The starting design was an antibody Fv set against a largely helical surface of a STAS/SEC14 domain-containing protein from Bacteroidota.

Target sequence: MKFNTKNNLDRVICKTEYQEENNWIFCDWEGYANVDAIKSWGLDFTDLVKKTKCPYLLNDDSKSTGPWTQAMDWIESVLIPKVIEAGLKYYAHVVSQNTFSEMSAKELNMNIGGHLEMATFKTVEEAKEWLKSKQA

Starting design: VH: EVQLVQSGAEVKKPGASVKVSCKASGYTSSILSTHWVRQAPGQGLEWIGGIYPMFGTTKYRRKFQGRVTMTADTSTSTVYMELSSLRSEDTAVYYCTRPNPAVVGGALAYWGQGTLVTVSS VL: DVQVTQSPSSLSASVGDRVTITCRSSQSLLDDDGNNFLSWYLHKPGKAPQLLIYGASNRASGVPDRFSGSGSGTDFTLTISSLQPEDFATYYCLQTLGGRGTFGQGTKVEIK

Folding the sequences together gives this model.
């Protein structure tokens, strides 16, 4: 199962796929996402979590030029509650180069109502290792 | 469990600055916002602003724009609020607070103990 | 900025009374998904505010059943069905639309 998200200029800015071989949902961001595109992705992603019952997200924001910053309030106040309810358990976020120099060491996890662990990583490889450690 | 622990009380003169810290324990995350709320004596609660540490995104109430700066140190799970050009009406208890991201709407579920800032000549 | 107005500013009531407090917003707090960005808080002197109601109508964990919230869009109500001595406090609504906050002016509830 997969879907694409387009910005307000009809450019594909995120390719989302349930990778059965890895047993995670992979989101591959590139370019600039306007707020409405991020919201559209969020609804489609929530539905994908429900359909696949996959509790693992690999969110690769490394190629984004206009990252999530303009939608962070909506992500926290609407999307995160929705994906927790849909059954997401582990969220690995690969940061863009624009935020790399200001990142602290890797966030370990957060136990929100006992339901979701989230972590940020500098590389896709570190994020994959973390997700694999949760799948054991 | 989540706990927010703030720095101790401060006494300042008009024109000075104050920097209040808020350290989270029990969990950490660079994605969670932290908000600051104050109450001056005899007044209601007043939202000052909020920060999302991962991306450095801040939102300030218009009346504080230009006087307030919120910063974060994600390695220590600590957020700071600095208020400059202090006046006597800035005398208040300052709270840091966080939403519960498991619930919709950004409701502020976790609160620090408060920091009294007194501005007097 | 979103404006939020509470009424009344204060009230006196007896233990066992039903108390209602209203909160009106200058714009709708209902998002496209049907969520209301309105919450209610209890605040006592010397203590941090305590969340009572989130999403206009959902009781926070550990909050007694006598507290309930209702309303949608621009008009919201907090109800205390049977006032208790420990409910003497100031109550606030908060709007959180767009990651920005506005508190109502507060309602001081005094026990006769």
């Amino acid at each position: 199962m997969k879907f694409n998200t387009k910005n307000n200029l009809d450019r594909v800015i995120c390719k989302t796929e349930y990778q059965e071989e890895n047993n995670w949902i992979f989101c591959d961001w590139e370019g600039y996402a306007n707020v409405d595109a991020i919201k559209s992705w969020g609804l489609d992603f929530t539905d994908l979590v429900k359909k696949t019952k996959c509790p693992y997200l690999l969110n690769d924001d490394s190629k984004s030029t206009g990252p999530w910053t303009q939608a962070m309030d909506w992500i926290e106040s609407v999307l995160i509650p929705k994906v927790i309810e849909a059954g997401l358990k582990y969220y690995a976020h690969v940061v863009s180069q624009n935020t790399f120099s200001e990142m602290s060491a890797k966030e370990l996890n957060m136990n929100i109502g006992g339901h979701l662990e989230m972590a940020t990583f500098k590389t896709v490889e570190e994020a994959k290792e973390w997700l694999k450690s949760k799948q054991a | 469990e989540v706990q927010l622990v703030q720095s101790g009380a401060e006494v300042k003169k008009p024109g000075a600055s104050v920097k209040v810290s808020c350290k989270a324990s029990g969990y950490t995350s660079s994605i969670l916002s932290t908000h600051w709320v104050r109450q001056a004596p005899g007044q209601g609660l007043e939202w000052i602003g909020g920060i999302y540490p991962m991306f450095g995104t801040t939102k300030y109430r218009r009346k504080f724009q230009g006087r307030v700066t919120m910063t974060a140190d994600t390695s220590t799970s600590t957020v700071y609020m600095e208020l400059s050009s202090l006046r006597s009406e800035d005398t208040a208890v300052y709270y840091c607070t966080r939403p519960n991201p498991a619930v919709v709407g950004g409701a502020l579920a976790y609160w620090g103990q408060g920091t009294l800032v007194t501005v007097s000549s | 900025d979103v404006q939020v107005t509470q009424s009344p500013s204060s009230l006196s009531a007896s233990v066992g009374d039903r108390v209602t407090i209203t909160c009106r917003s200058s714009q709708s707090l209902l998002d496209d998904d049907g969520n209301n960005f309105l919450s209610w808080y209890l605040h006592k002197p010397g203590k941090a505010p305590q969340l009572l109601i989130y999403g206009a109508s959902n009781r926070a964990s550990g909050v007694p059943d006598r507290f309930s919230g209702s309303g949608s869009g621009t008009d919201f109500t907090l109800t205390i069905s049977s006032l208790q001595p420990e409910d003497f406090a100031t109550y606030y609504c908060l709007q959180t639309l767009g990651g920005r906050g506005t508190f109502g002016q507060g309602t001081k509830v005094e026990i006769k």

All structures and binding effects described here were predicted, not measured. Numbering runs sequentially along each chain, and binder residues are marked heavy or light.

The heavy chain supplied most of the interface. Heavy Ser33 hydrogen-bonded to target Glu76, heavy Lys59 formed a salt bridge with target Asp73, and heavy Gly105 shared a backbone hydrogen bond with target Ser77. Heavy Ile31, Tyr52 and Phe55 gathered around target Met72, while light Phe37 rested on target Ser77 and Val78.

## Variant 1: heavy 55 and light 31

Heavy p.Phe55Leu was paired with light p.Asp31Phe. The CDR-H2 phenylalanine had contacted target Thr69, Met72 and Thr99, and the CDR-L1 aspartate had grazed target Val78. The predicted effect was unfavorable for binding, so the start remained the working design.

Light Phe31 reached target Trp74 and Val78, but heavy Leu55 lost target Thr99, and heavy Tyr52 left target Met72. Thinner CDR-H2 packing may have outweighed the gain, though neither edit was tested alone.

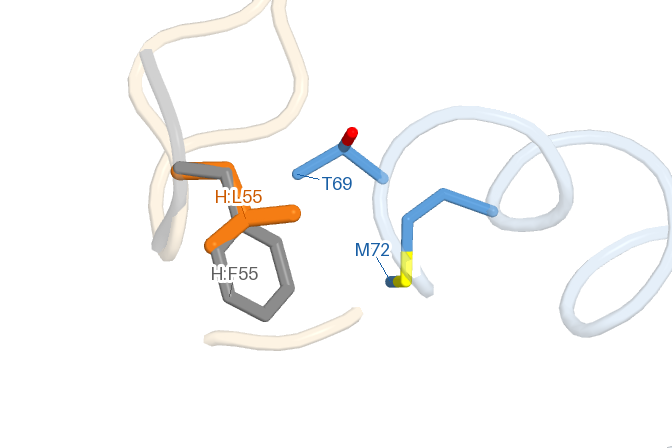
Heavy p.Phe55Leu near target Thr69 and Met72 (blue), with the old binder overlaid on the new pose, the old side chain gray and the new one orange. In every panel, a dashed line is a polar contact in that particular model; a bond that most other predictions lack is treated as absent in the text.

## Variant 2: heavy 101

Heavy p.Pro101Ala replaced a CDR-H3 proline that lay against target Ile112. Bearing this substitution, the binder was predicted to bind with about unchanged strength, and proline stayed.

Alanine kept that contact, and heavy Met54 picked up target Met103. A small nonpolar side chain apparently sufficed, even without proline's rigid ring.

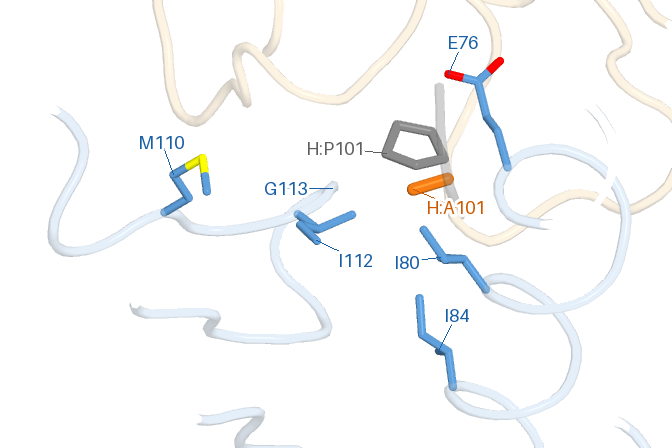
Heavy p.Pro101Ala among target Glu76, Ile80, Ile112 and Gly113.

## Variant 3: light 33

Light p.Asp33Phe replaced a CDR-L1 aspartate that only brushed target Leu43, Trp74 and Val78. With this edit, the binder was predicted to grip the target better, and the variant became the working design.

Phenylalanine settled against target Lys39, Leu43 and Trp74. In this background, its ring probably helped by covering a largely nonpolar patch that the aspartate had scarcely engaged.

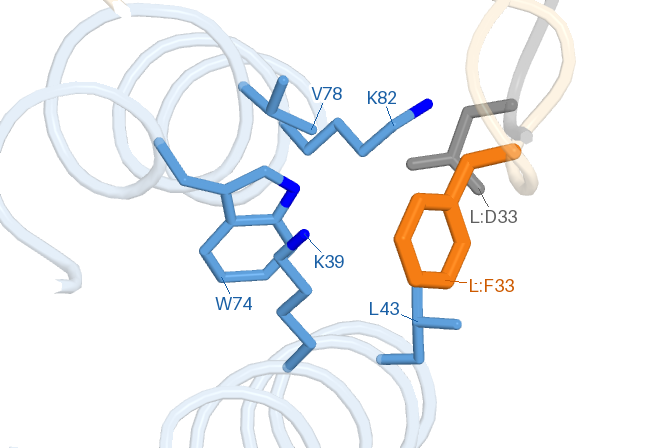
Light p.Asp33Phe beside target Lys39, Leu43, Trp74, Val78 and Lys82.

## Variant 4: heavy 32

Heavy p.Leu32Gln altered a CDR-H1 leucine resting on target Glu76. The computed effect was neutral for binding, and the edit was not kept.

Glutamine made only glancing contact there, while heavy Thr74 gained a hydrogen bond to target Glu107 and heavy Ala102 met target His115. These changes may have offset one another.

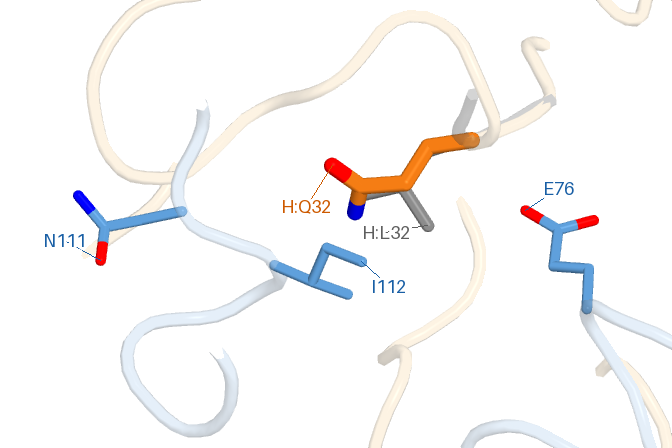
Heavy p.Leu32Gln with target Glu76, Asn111 and Ile112.

## Variant 5: heavy 52 and light 35

Heavy p.Tyr52His came with light p.Asn35Val. The CDR-H2 tyrosine had lain across target Met72, Asp73 and Glu76, and the CDR-L1 asparagine had skimmed target Val78 and Lys82. Bearing both substitutions, the binder was expected to bind more strongly, and both entered the working design.

Histidine hydrogen-bonded to target Asp73 while retaining the other contacts, and valine nestled against target Val78. Heavy Ser29, heavy Ile31 and light Phe37 regained contact with target Met110, Met72 and Ser77, respectively. A donor facing a carboxylate and a pairing of nonpolar side chains were both plausible benefits, but their contributions could not be separated.

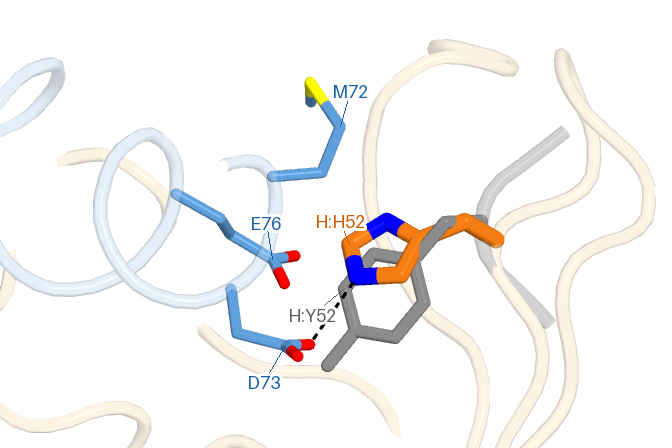
Heavy p.Tyr52His beside target Met72, Asp73 and Glu76.

## Variant 6: heavy 27 and 52

Heavy p.Tyr27Leu accompanied the reversal heavy p.His52Tyr. The CDR-H1 tyrosine had covered target Asn111, Gly113 and Gly114, and the histidine had bonded to target Asp73. With these edits, the modelled grip was worse, and neither was kept.

Leucine hardly reached its neighbors, and the restored tyrosine packed without the hydrogen bond. New contacts from heavy Ser29 to target Ile112 and heavy Pro99 to target Glu76 evidently did not compensate. Either loss could have mattered, since flat rings suit the exposed backbone of glycines just as donors suit aspartate.

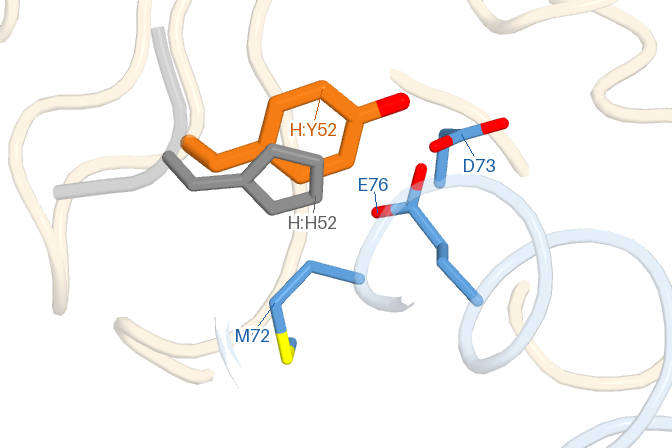
Heavy p.His52Tyr with target Met72, Asp73 and Glu76.

## Variant 7: glutamine at heavy 105

Heavy p.Gly105Gln added a side chain where the CDR-H3 backbone bonded to that of target Ser77. The predicted effect was strongly unfavorable for binding, and glycine stayed.

The hydrogen bond disappeared, although heavy Ile31 gained target Met118 and heavy Pro99 gained target Glu76. The long side chain probably prevented the close approach that two backbones need in order to bond.

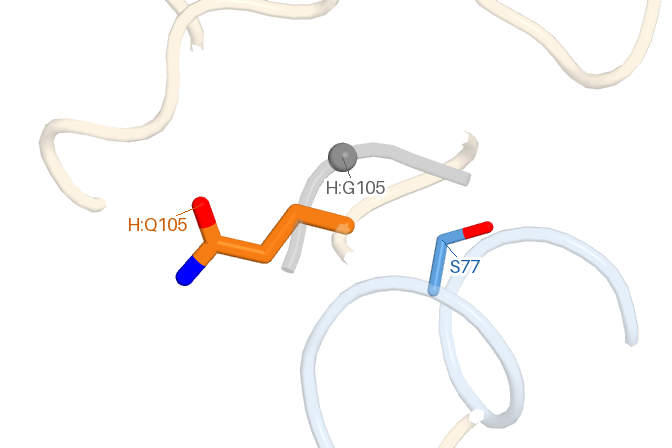
Heavy p.Gly105Gln opposite target Ser77.

## Variant 8: serine at heavy 105

Heavy p.Gly105Ser changed the same glycine, the backbone partner of target Ser77. Bearing serine, the binder had about the same predicted binding strength, and the working design was unchanged.

The backbone bond survived, and heavy Pro99 again met target Glu76. Together, these two variants suggested that the position needed a small residue, though not necessarily glycine.

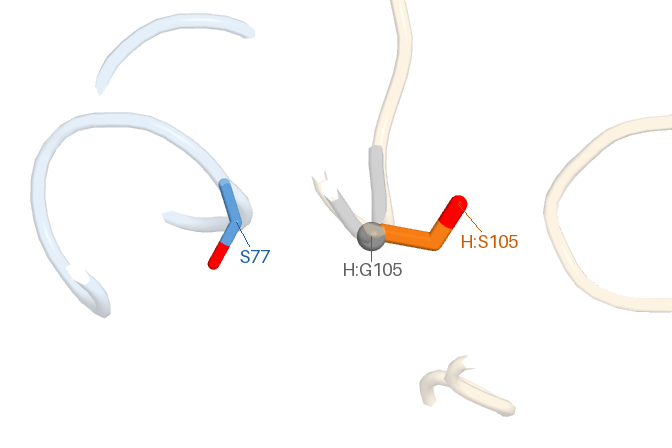
Heavy p.Gly105Ser opposite target Ser77.

## Variant 9: heavy 54

Heavy p.Met54His replaced a CDR-H2 methionine lying against target Glu107 and Met110. With histidine, the binder was computed to grip about as well, and methionine was retained.

Histidine contacted target Met103 instead. Heavy Ser30 gained a hydrogen bond to target Glu107, while heavy Ile31 lost target Met72 and heavy His52 lost target Glu76. This looked like an even exchange.

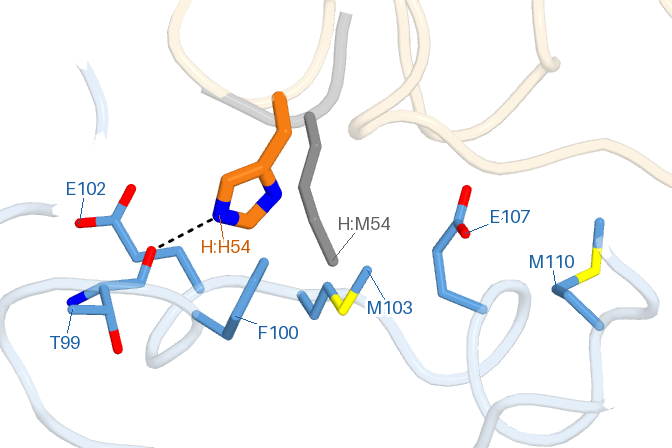
Heavy p.Met54His near target Met103, Glu107 and Met110.

## Variant 10: heavy 103

Heavy p.Val103Tyr enlarged a CDR-H3 residue in faint contact with target Ser77 and Pro81. The modelled effect was favorable for binding, and tyrosine joined the working design.

Tyrosine touched the same residues just as lightly, so the contacts did not explain the improvement.

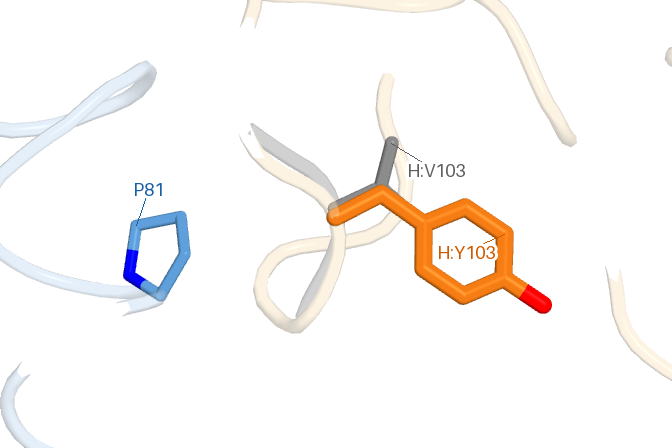
Heavy p.Val103Tyr near target Pro81.

## Variant 11: heavy 101 and light 99

Heavy p.Pro101Leu was combined with light p.Gly99Leu. The proline had rested on target Ile112 and Gly113, and the CDR-L3 glycine had just reached target Asp73. Bearing both leucines, the binder was predicted to bind less strongly, and both were dropped.

Heavy Leu101 contacted target Glu76, Ile80 and Ile112, and light Leu99 pressed against target Asp73. However, heavy Tyr27 lost target Gly114, heavy Leu32 lost target Glu76, and heavy Met54 traded target Met110 for Met103. Added bulk may have displaced neighboring contacts, though neither edit could be blamed individually.

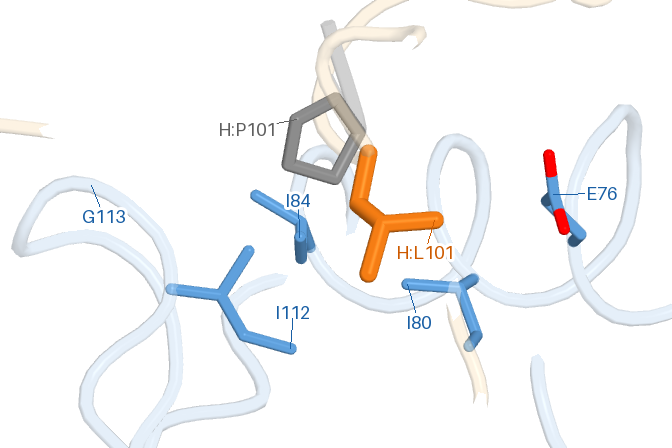
Heavy p.Pro101Leu among target Glu76, Ile80, Ile84, Ile112 and Gly113.

## Variant 12: light 99

Light p.Gly99Ser changed only the glycine that grazed target Asp73. With serine, the expected grip was about the same, and the edit was not carried forward.

Serine sat against target Asp73, while heavy Thr74 lost its hydrogen bond to target Glu107. There seemed to be room for a small side chain, but no net benefit.

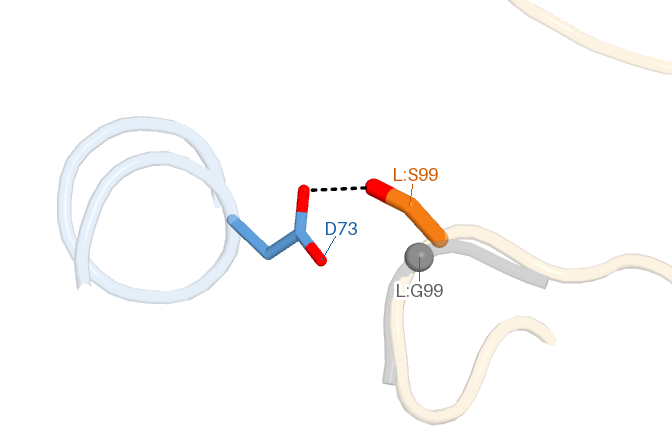
Light p.Gly99Ser beside target Asp73.

## Variant 13: light 33 again

Light p.Phe33Asp removed the ring lying on target Lys39, Leu43 and Trp74. The predicted effect was neutral for binding, and phenylalanine stayed.

This time aspartate fitted against target Leu43, Trp74 and Val78 and hydrogen-bonded to the tryptophan. That closer fit may explain why phenylalanine's earlier advantage did not recur. An edit's value can depend on the surrounding design.

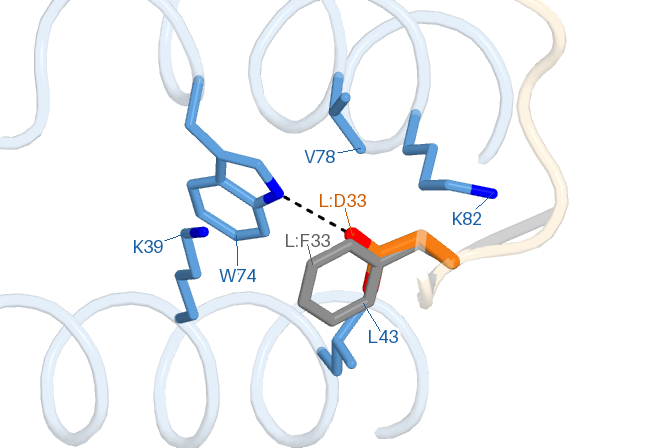
Light p.Phe33Asp beside target Lys39, Leu43, Trp74, Val78 and Lys82.

## Variant 14: light 31 and 37

Light p.Asp31Thr and light p.Phe37Thr both altered CDR-L1. The aspartate had brushed target Trp74 and Val78, and the phenylalanine had rested on target Ser77 and Val78. Bearing both threonines, the binder was modelled to bind with similar strength, and neither was adopted.

Light Thr31 only skimmed target Val78, and light Thr37 made no lasting contact. Light Asp32 gained packing and a hydrogen bond with target Trp74, while light Phe33 exchanged target Lys39 and Trp74 for Thr46. This rearrangement may have compensated for the missing ring.

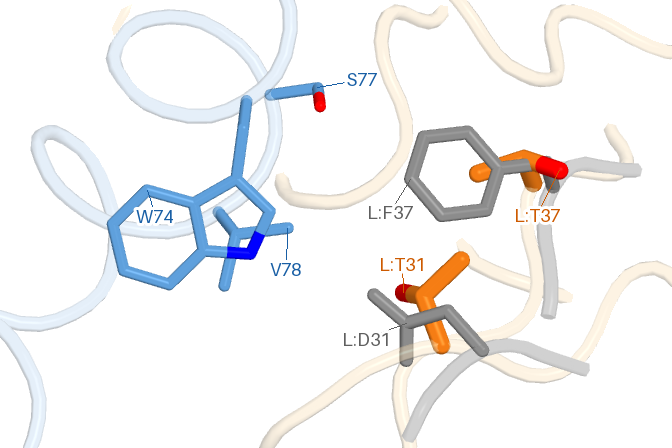
Light p.Phe37Thr and p.Asp31Thr with target Trp74, Ser77 and Val78.

## Variant 15: heavy 59

Heavy p.Lys59Asn replaced the CDR-H2 lysine that formed a salt bridge with target Asp73. With asparagine, the predicted grip was about the same, and lysine remained.

Asparagine had no consistent target partner. The bridge probably contributed little, as often happens when pairing charges costs them their interactions with water.

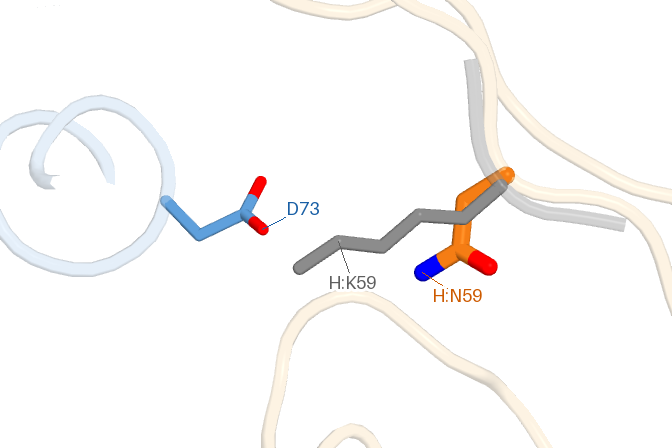
Heavy p.Lys59Asn near target Asp73.

## The resulting design

The best design overall was variant 10, carrying heavy p.Tyr52His and p.Val103Tyr with light p.Asp33Phe and p.Asn35Val. It was predicted to bind far better than the start, and its interface was modelled with confidence.

Final design: VH: EVQLVQSGAEVKKPGASVKVSCKASGYTSSILSTHWVRQAPGQGLEWIGGIHPMFGTTKYRRKFQGRVTMTADTSTSTVYMELSSLRSEDTAVYYCTRPNPAYVGGALAYWGQGTLVTVSS VL: DVQVTQSPSSLSASVGDRVTITCRSSQSLLDDFGVNFLSWYLHKPGKAPQLLIYGASNRASGVPDRFSGSGSGTDFTLTISSLQPEDFATYYCLQTLGGRGTFGQGTKVEIK

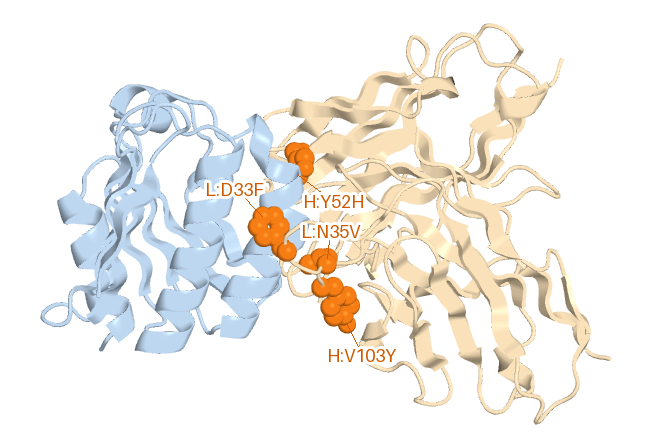
The whole final complex, with the target pale blue, the binder pale orange and side chains differing from the start as orange spheres.

## What the target asked of a binder

The predictions favored an interface centered on the target helix from Met72 to Val78. Nonpolar heavy Ile31 and Phe55 covered target Met72, while heavy Ser33 and His52 offered hydrogen bonds to target Glu76 and Asp73. Light Val35 met target Val78, and the ring of heavy Tyr27 lay over target Gly113 and Gly114. Support for the choices at heavy 27, 52 and 55 and light 35 came only from paired edits.

The clearest predicted preferences were a small residue at heavy 105, preserving the backbone bond to target Ser77, and tyrosine over valine at heavy 103. Compact residues suited heavy 101 and light 99. Light 33 ultimately accepted either aromatic packing or a hydrogen-bonding aspartate, and the salt bridge at heavy 59 appeared dispensable.

The predictions argued against a long side chain at heavy 105 and, less certainly, against leucines at heavy 101 and light 99 together or in place of the rings at heavy 27 and 55.